The target is the S23 ribosomal protein from Prevotellaceae: MNSKDYTFCFESIIAWQKAHAFVLLVYQITKLFPDEERFGLTSQFRRAAVSIEANIAEGYKKVGRQDKLRFMNIAQGSLEECRDYIILSRDLNYINRDQFHLLYDSITEASKLLNAYCNGIINNRALEQKI

The starting binder is a nanobody (VHH) of 116 residues: EVQLVESGGGLVQPGRSLTLSCAASGFTISYNFFGWYRQAPGKQRELVAAILAEMTTYADSVKGRFTISRDNAKNSIYLQMNSLRPEDTALYYCAATDFGSKRTYWGQGTQVTVSS

This is the structural model for those sequences.
């Protein structure tokens, strides 16, 4: 109980940290998008990016393995949606090749960590100990 | 007027280190995209390292040897180059994308030569 750290939050999840770093990049990069995209691709991209980290955070508090995985699967879907938007942004010439690679590297890292987090839940290591 | 000025290049022996500097004027480096690029004779210009917010990325050929960093107080971007090799010989440029103007600006370059 000396643990003010019993208030552990989703911020300690590495997958969340990588998703959060990606969200920050999206908010910066979408400033390059034309003003006409404000309620189009800019809004859509930012919403999808936020959804990744938000669903990781929400799943953190779920008790059952199936509930946790449901939110992780939503996060995975939003992550792939963002990958589509990164590709689209390059092909619309809103971002250059190097900005594309920085975003793509960031989302790929987030994807790897999210998949690893999901595998940890599937393998039932944390959930088996709550009994 | 936006200007980027590189400095710190030179002739060094293999295995040694150099620090390149890029001083920016006419805009603030925080919250903008910055990259170090290089072009060897007869080759296309390639990204070496980039920084945006807290994210950095590196070309595979320099990972673990080069480090990009930012000093907001001096409005400058740095490239620390360790364990230099002859194949690192190139003209090194810094470039910035200013999100306010949506324009990319380039410096004139600084030469790095790694040879015995």
């Amino acid at each position: 109980m000396n643990s003010k750290d019993y208030t552990f939050c989703f911020e300690s999840i590495i997958a969340w940290q990588k998703a959060h770093a990606f969200v920050l990049l999206v908010y910066q990069i979408t400033k390059l998008f034309p003003d006409e995209e404000r309620f189009g691709l800019t809004s859509q991209f930012r919403r999808a990016a936020v959804s990744i980290e938000a669903n990781i955070a929400e799943g953190y508090k779920k008790v059952g393995r199936q509930d946790k995985l449901r939110f992780m699967n939503i996060a995975q879907g939003s992550l792939e949606e963002c990958r589509d938007y990164i590709i689209l942004s390059r092909d619309l010439n809103y971002i250059n090749r190097d900005q594309f690679h920085l975003l793509y590297d960031s989302i790929t890292e987030a994807s790897k960590l999210l998949n690893a987090y999901c595998n940890g839940i599937i393998n039932n290591r944390a959930l088996e100990q709550k009994i | 007027e936006v200007q980027l000025v590189e400095s710190g290049g030179g002739l060094v022996q293999p295995g040694r280190s150099l620090t390149l500097s890029c001083a920016a004027s006419g805009f603030t480096i925080s919250y903008n995209f910055f990259g170090w690029y290089r072009q060897a004779p007869g080759k296309q210009r390639e990204l070496v390292a980039a920084i945006l917010a807290e994210m950095t990325t590196y070309a595979d050929s320099v990972k673990g040897r080069f480090t990009i960093s930012r000093d907001n107080a001096k409005n400058s971007i740095y490239l620390q180059m360790n364990s230099l090799r002859p194949e690192d010989t190139a003209l090194y440029y810094c470039a910035a994308t200013d999100f306010g103007s949506k324009r990319t600006y380039w410096g004139q370059g600084t030469q790095v030569t790694v040879s015995s």

The site spans two largely helical stretches of the target. One presents Leu25, Gln28, Ile29, Lys31, Leu32 and Asp35, and the other presents Asp98, Gln99, Leu102, Asp105 and Ser106. Residues are numbered sequentially along each chain, not by an antibody scheme. All structures here are computed, and every effect on binding is a prediction drawn from them, not a measurement. Each design mutates the best one so far, called the reference, and is ranked against it.

## Design 1: K102T

With K102T in CDR3, predicted binding is weaker than for the starting nanobody, which remains the reference. Binder Lys102 lies against target Leu32, hydrogen-bonds to the backbone of target Phe33 and forms a salt bridge with Asp35. The mutant has no reliable pose, but a short, neutral threonine presumably cannot replace lysine's reach and charge.

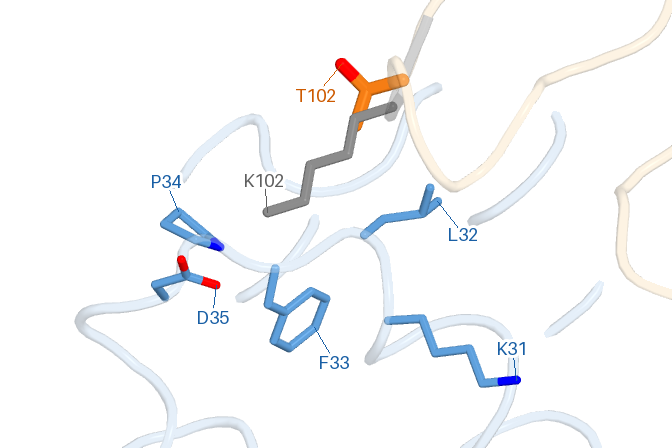
K102T beside target Leu32, Phe33 and Asp35, with the old side chain gray, the new one orange and target residues blue. Throughout, dashed lines are the polar contacts of just the one model drawn; some don't hold up in repeat predictions, and the text doesn't count them.

## Design 2: F99D

F99D probably leaves the nanobody binding less tightly, and is not kept. Phe99 of CDR3 rests on target Gln28, Lys31 and Leu32. The aspartate variant cannot be placed with confidence. A small carboxylate seems a poor substitute for a broad nonpolar ring, even with a target lysine nearby.

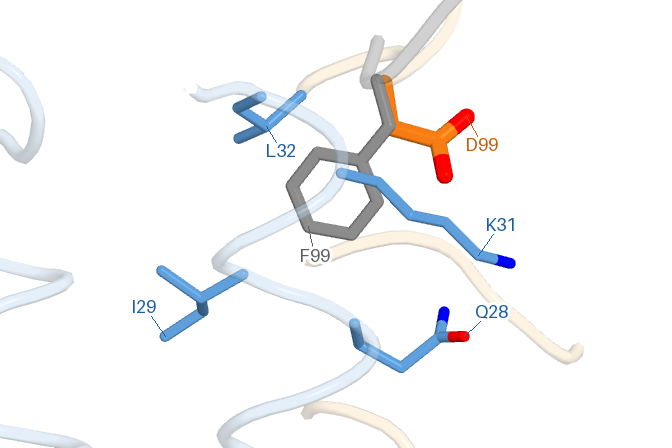
F99D with target Gln28, Ile29, Lys31 and Leu32.

## Design 3: A53F

For A53F, predicted affinity improves over the reference. Ala53 of CDR2 only grazes target Leu25, whereas phenylalanine packs against Leu24 and Gln28, plausibly burying more nonpolar surface. Elsewhere, binder Tyr31 gains a backbone hydrogen bond to target Gln28, binder Thr57 meets target His101, and binder Phe99 reaches target Ile29. This design becomes the reference.

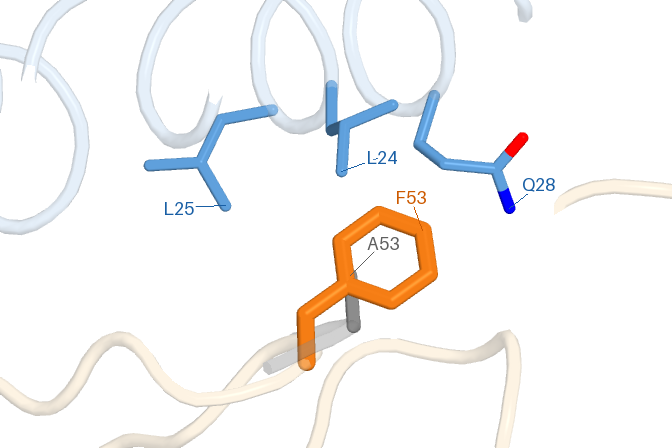
A53F with target Leu24, Leu25 and Gln28.

## Design 4: L52N

L52N greatly weakens modelled binding, so leucine stays. In the reference, Leu52 of CDR2 sits among target Leu25, Ile29 and Leu102, bridging both stretches of the site. No dependable pose emerges for the mutant. Asparagine is similar in size, but its amide would likely give up water without finding polar partners in this patch.

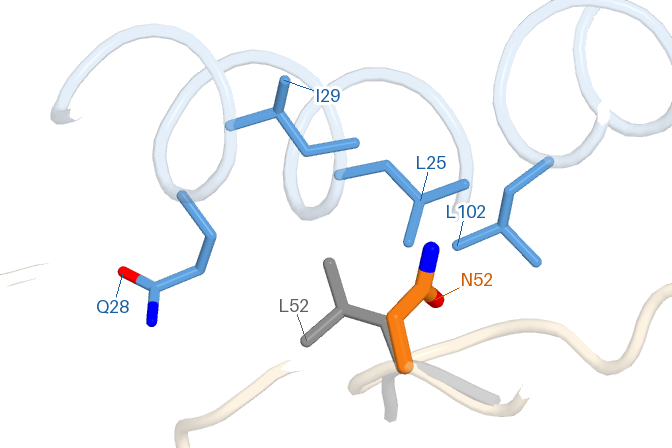
L52N laid onto the earlier design's pose, with target Leu25, Gln28, Ile29 and Leu102.

## Design 5: F99I

The next mutation is F99I, and computed affinity worsens sharply. Binder Phe99, which is retained, now covers target Gln28, Ile29, Lys31 and Leu32. The mutant's placement is uncertain, but the result suggests that hydrophobicity alone is insufficient, since branched isoleucine lacks the ring's length and flat face.

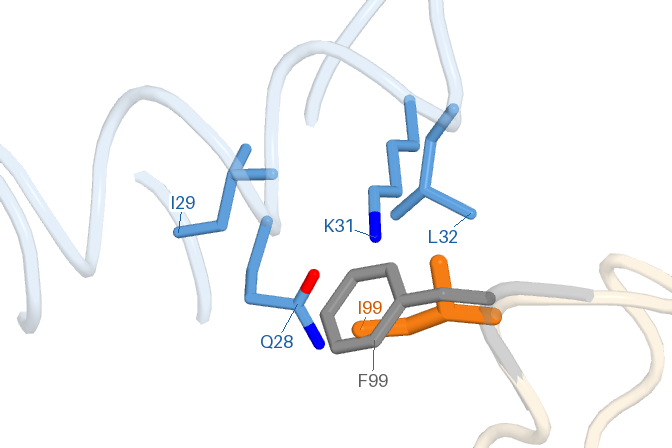
F99I with target Gln28, Ile29, Lys31 and Leu32.

## Design 6: T57I

With T57I in place, predicted binding is far stronger than for the reference. Thr57 of CDR2 touches target His101 and Leu102 and hydrogen-bonds to Asp105. Isoleucine gives up that bond and packs against all three. It keeps threonine's branching while adding nonpolar bulk, which appears to be worth more here than the hydroxyl. T57I joins A53F in the reference.

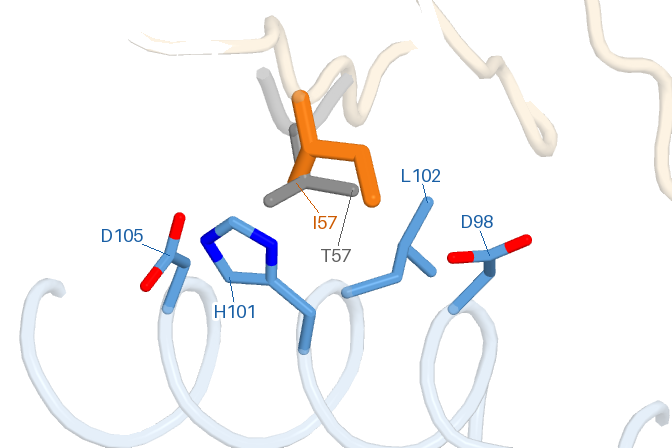
T57I with target His101, Leu102 and Asp105.

## Design 7: F33S

F33S is expected to leave the nanobody binding much less tightly, and is set aside. The binder's Phe33, in CDR1, lies across target Asp98, Gln99 and Leu102. Modelling gives no trustworthy arrangement for the mutant, but serine is probably too small to fill the space the ring vacates.

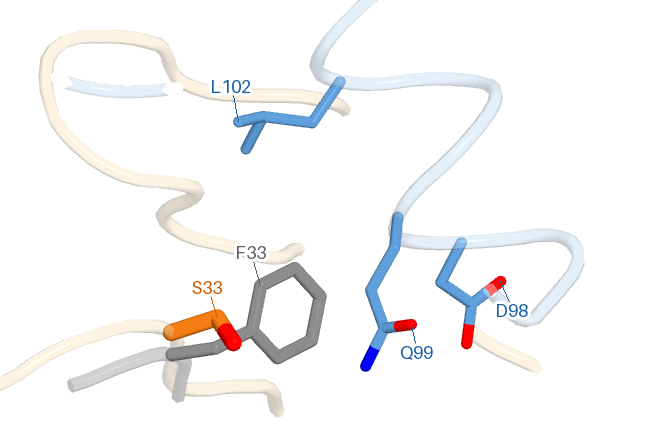
F33S laid onto the earlier design's pose, with target Asp98, Gln99 and Leu102.

## Design 8: F99Q

For F99Q, predicted affinity falls far below that of the reference, which stands. Glutamine is long enough to approach the surface that binder Phe99 covers, from target Gln28 to Leu32, but it is flexible and polar. With no reliable pose to inspect, poorer packing on target Ile29 and Leu32 remains an inference.

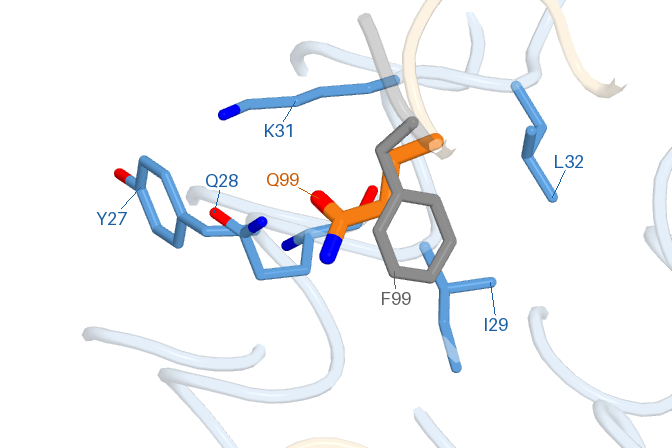
F99Q laid onto the earlier design's pose, with target Gln28, Ile29, Lys31 and Leu32.

## Design 9: F33Y

F33Y weakens predicted binding and is not carried forward. Binder Tyr33 keeps the ring's contacts with target Asp98 and Leu102 and adds a hydrogen bond to Asp98, but no longer touches Gln99. Binder Leu52 also loses target Leu102, and binder Ile57 loses target Asp105. Accommodating the hydroxyl seems to cost more in packing than the new bond returns.

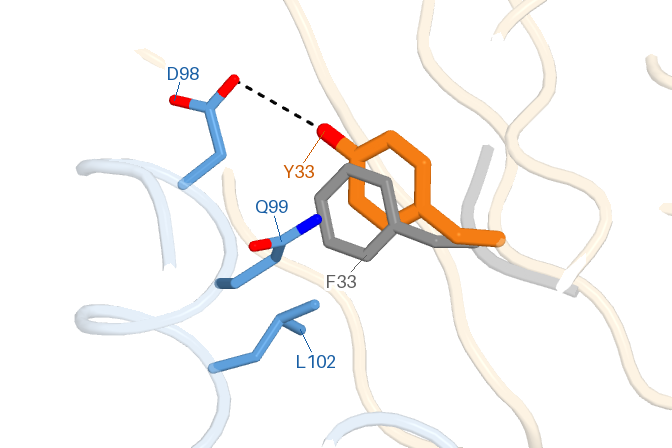
F33Y with target Asp98, Gln99 and Leu102.

## Design 10: F53Q

The next mutation is F53Q, and computed affinity worsens. Glutamine still contacts target Gln28 but trades Leu24 for Leu25. The backbone hydrogen bond from binder Tyr31 to target Gln28 disappears, although binder Thr97 gains a bond to target Gln99 relative to the reference. The ring's reach to target Leu24 may matter more, and Phe53 is kept.

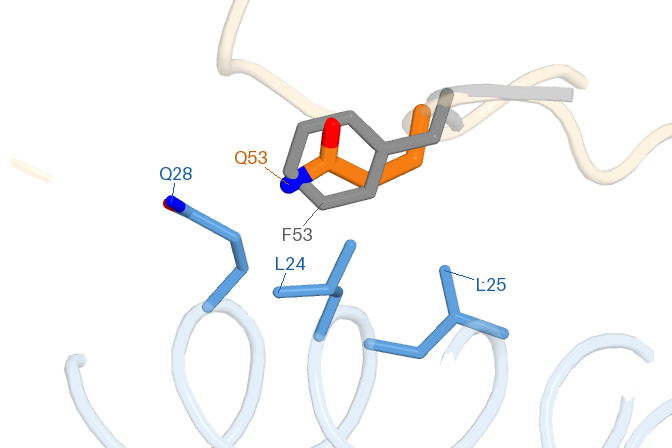
F53Q with target Leu24, Leu25 and Gln28.

## Design 11: I57N

With I57N in place, modelled binding is far weaker, and the reference is unchanged. Where isoleucine meets target His101, Leu102 and Asp105, asparagine meets only Leu102. Nearby binder Met55 also loses its contacts with target Leu102 and Asp105. A polar side chain of similar size thus appears to loosen this part of CDR2.

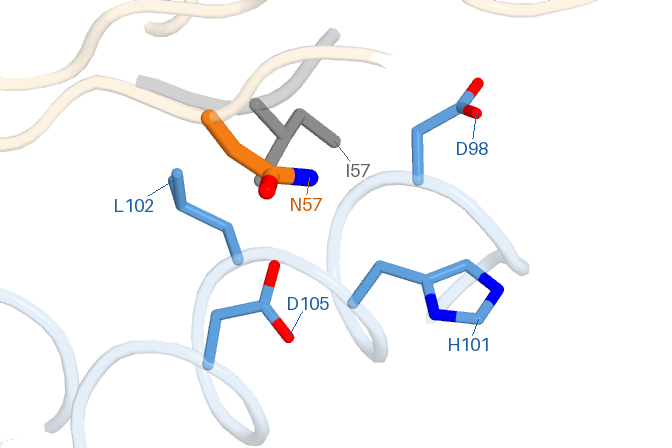
I57N with target His101, Leu102 and Asp105.

## Design 12: Y31D

Y31D is predicted to leave the nanobody binding more tightly. Tyrosine and aspartate at this CDR1 position make the same backbone hydrogen bond to target Gln28, so the contacts do not explain the gain. The mutation enters the reference alongside A53F and T57I.

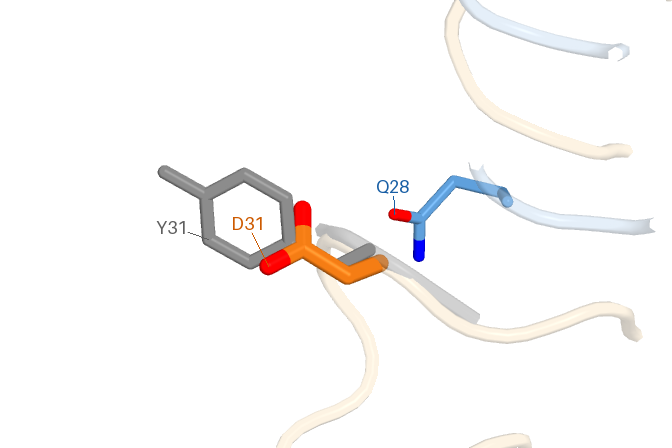
Y31D with target Gln28.

## Design 13: F53T

For F53T, predicted affinity is diminished, so phenylalanine stays. Threonine touches target Leu25 instead of Leu24 and Gln28, and binder Asp31 loses its backbone hydrogen bond to target Gln28. Alanine, glutamine and threonine all miss target Leu24 and all leave that bond unformed, which suggests that the ring both packs directly and helps to seat CDR1.

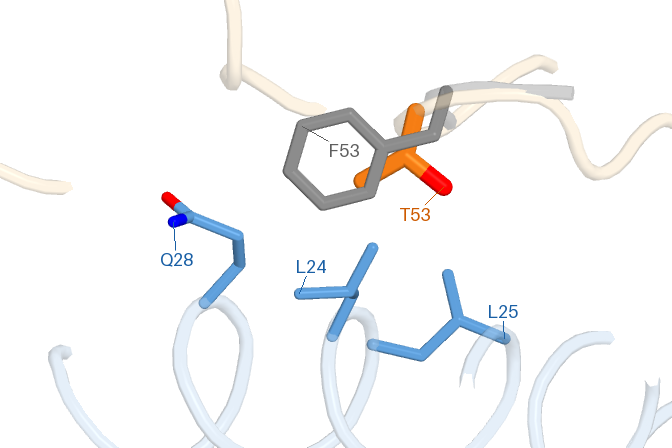
F53T with target Leu24, Leu25 and Gln28.

## Design 14: T97S

T97S greatly weakens computed binding and is dropped. Thr97 of CDR3 presses against target Leu32 and hydrogen-bonds to target Gln99. Serine keeps the hydroxyl but lacks the methyl group, which may supply packing or hold the hydroxyl in position. The mutant's pose is too uncertain to distinguish these explanations.

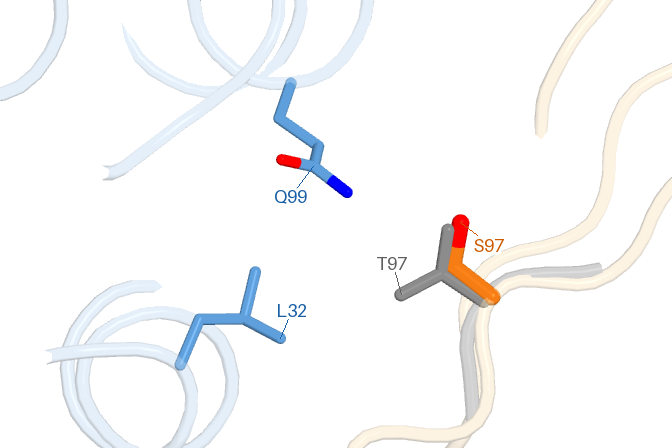
T97S with target Leu32 and Gln99.

## Design 15: F99H

Here the mutation is F99H, and predicted affinity worsens sharply. The model cannot confidently dock this variant, and binder Phe99 stays on target Gln28, Ile29, Lys31 and Leu32. Histidine is flat and aromatic, but smaller and more polar. Taken with aspartate, isoleucine and glutamine, it suggests that the position needs a ring that is both broad and nonpolar.

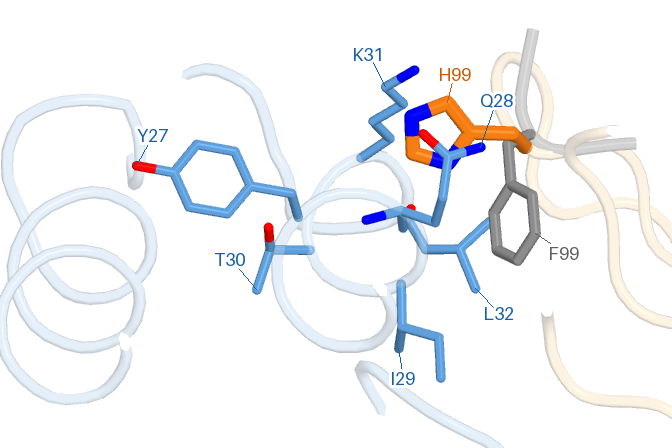
F99H laid onto the earlier design's pose, with target Gln28, Ile29, Lys31 and Leu32.

## Design 16: I57H

With I57H in place, predicted binding is far weaker than for the reference, which keeps Ile57. Histidine touches target His101, Leu102 and Asp105 just as isoleucine does, and adds a hydrogen bond to Asp105, so the contacts alone do not account for the loss. A cost of burying polar atoms would fit the results for threonine, asparagine and histidine alike.

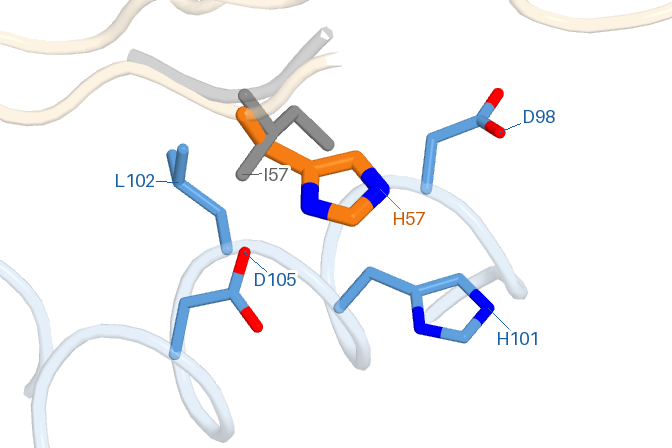
I57H with target His101, Leu102 and Asp105.

## What the site favors

The best design overall is Design 12, which carries Y31D, A53F and T57I. It has a confidently modelled interface and is predicted to bind far better than the starting nanobody.

Its sequence is: EVQLVESGGGLVQPGRSLTLSCAASGFTISDNFFGWYRQAPGKQRELVAAILFEMTIYADSVKGRFTISRDNAKNSIYLQMNSLRPEDTALYYCAATDFGSKRTYWGQGTQVTVSS

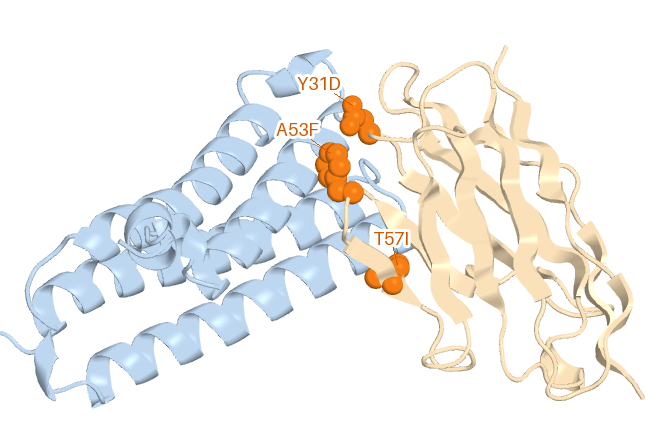
The whole final complex, with the target pale blue, the binder pale orange and the side chains changed by Y31D, A53F and T57I as orange spheres.

The predictions favor a binder that covers both stretches of the site with well-fitted nonpolar side chains. In CDR2, this means leucine at 52 among target Leu25, Ile29 and Leu102, phenylalanine at 53 against target Leu24 and Gln28, and isoleucine at 57 against target His101, Leu102 and Asp105. Phenylalanine is also preferred at binder position 33, over target Asp98, Gln99 and Leu102, and at binder position 99, over target Gln28, Ile29, Lys31 and Leu32.

The favored polar residues of CDR3 combine bonding with packing: Thr97 bonds to target Gln99 and Lys102 pairs with target Asp35, while both rest on target Leu32. Aspartate outranks tyrosine at binder position 31 for reasons that remain unclear. Binder Met55 and the framework residues Tyr37 and Leu47 also contact the target, but are untested.

The predictions argue against shrinking the interface rings, shortening binder Thr97 or Lys102, and placing polar side chains at binder positions 52, 53, 57 or 99. They also caution against choosing a residue merely because it can hydrogen-bond to a target aspartate, since at binder positions 33 and 57 the preferred side chain is a nonpolar one that makes no such bond.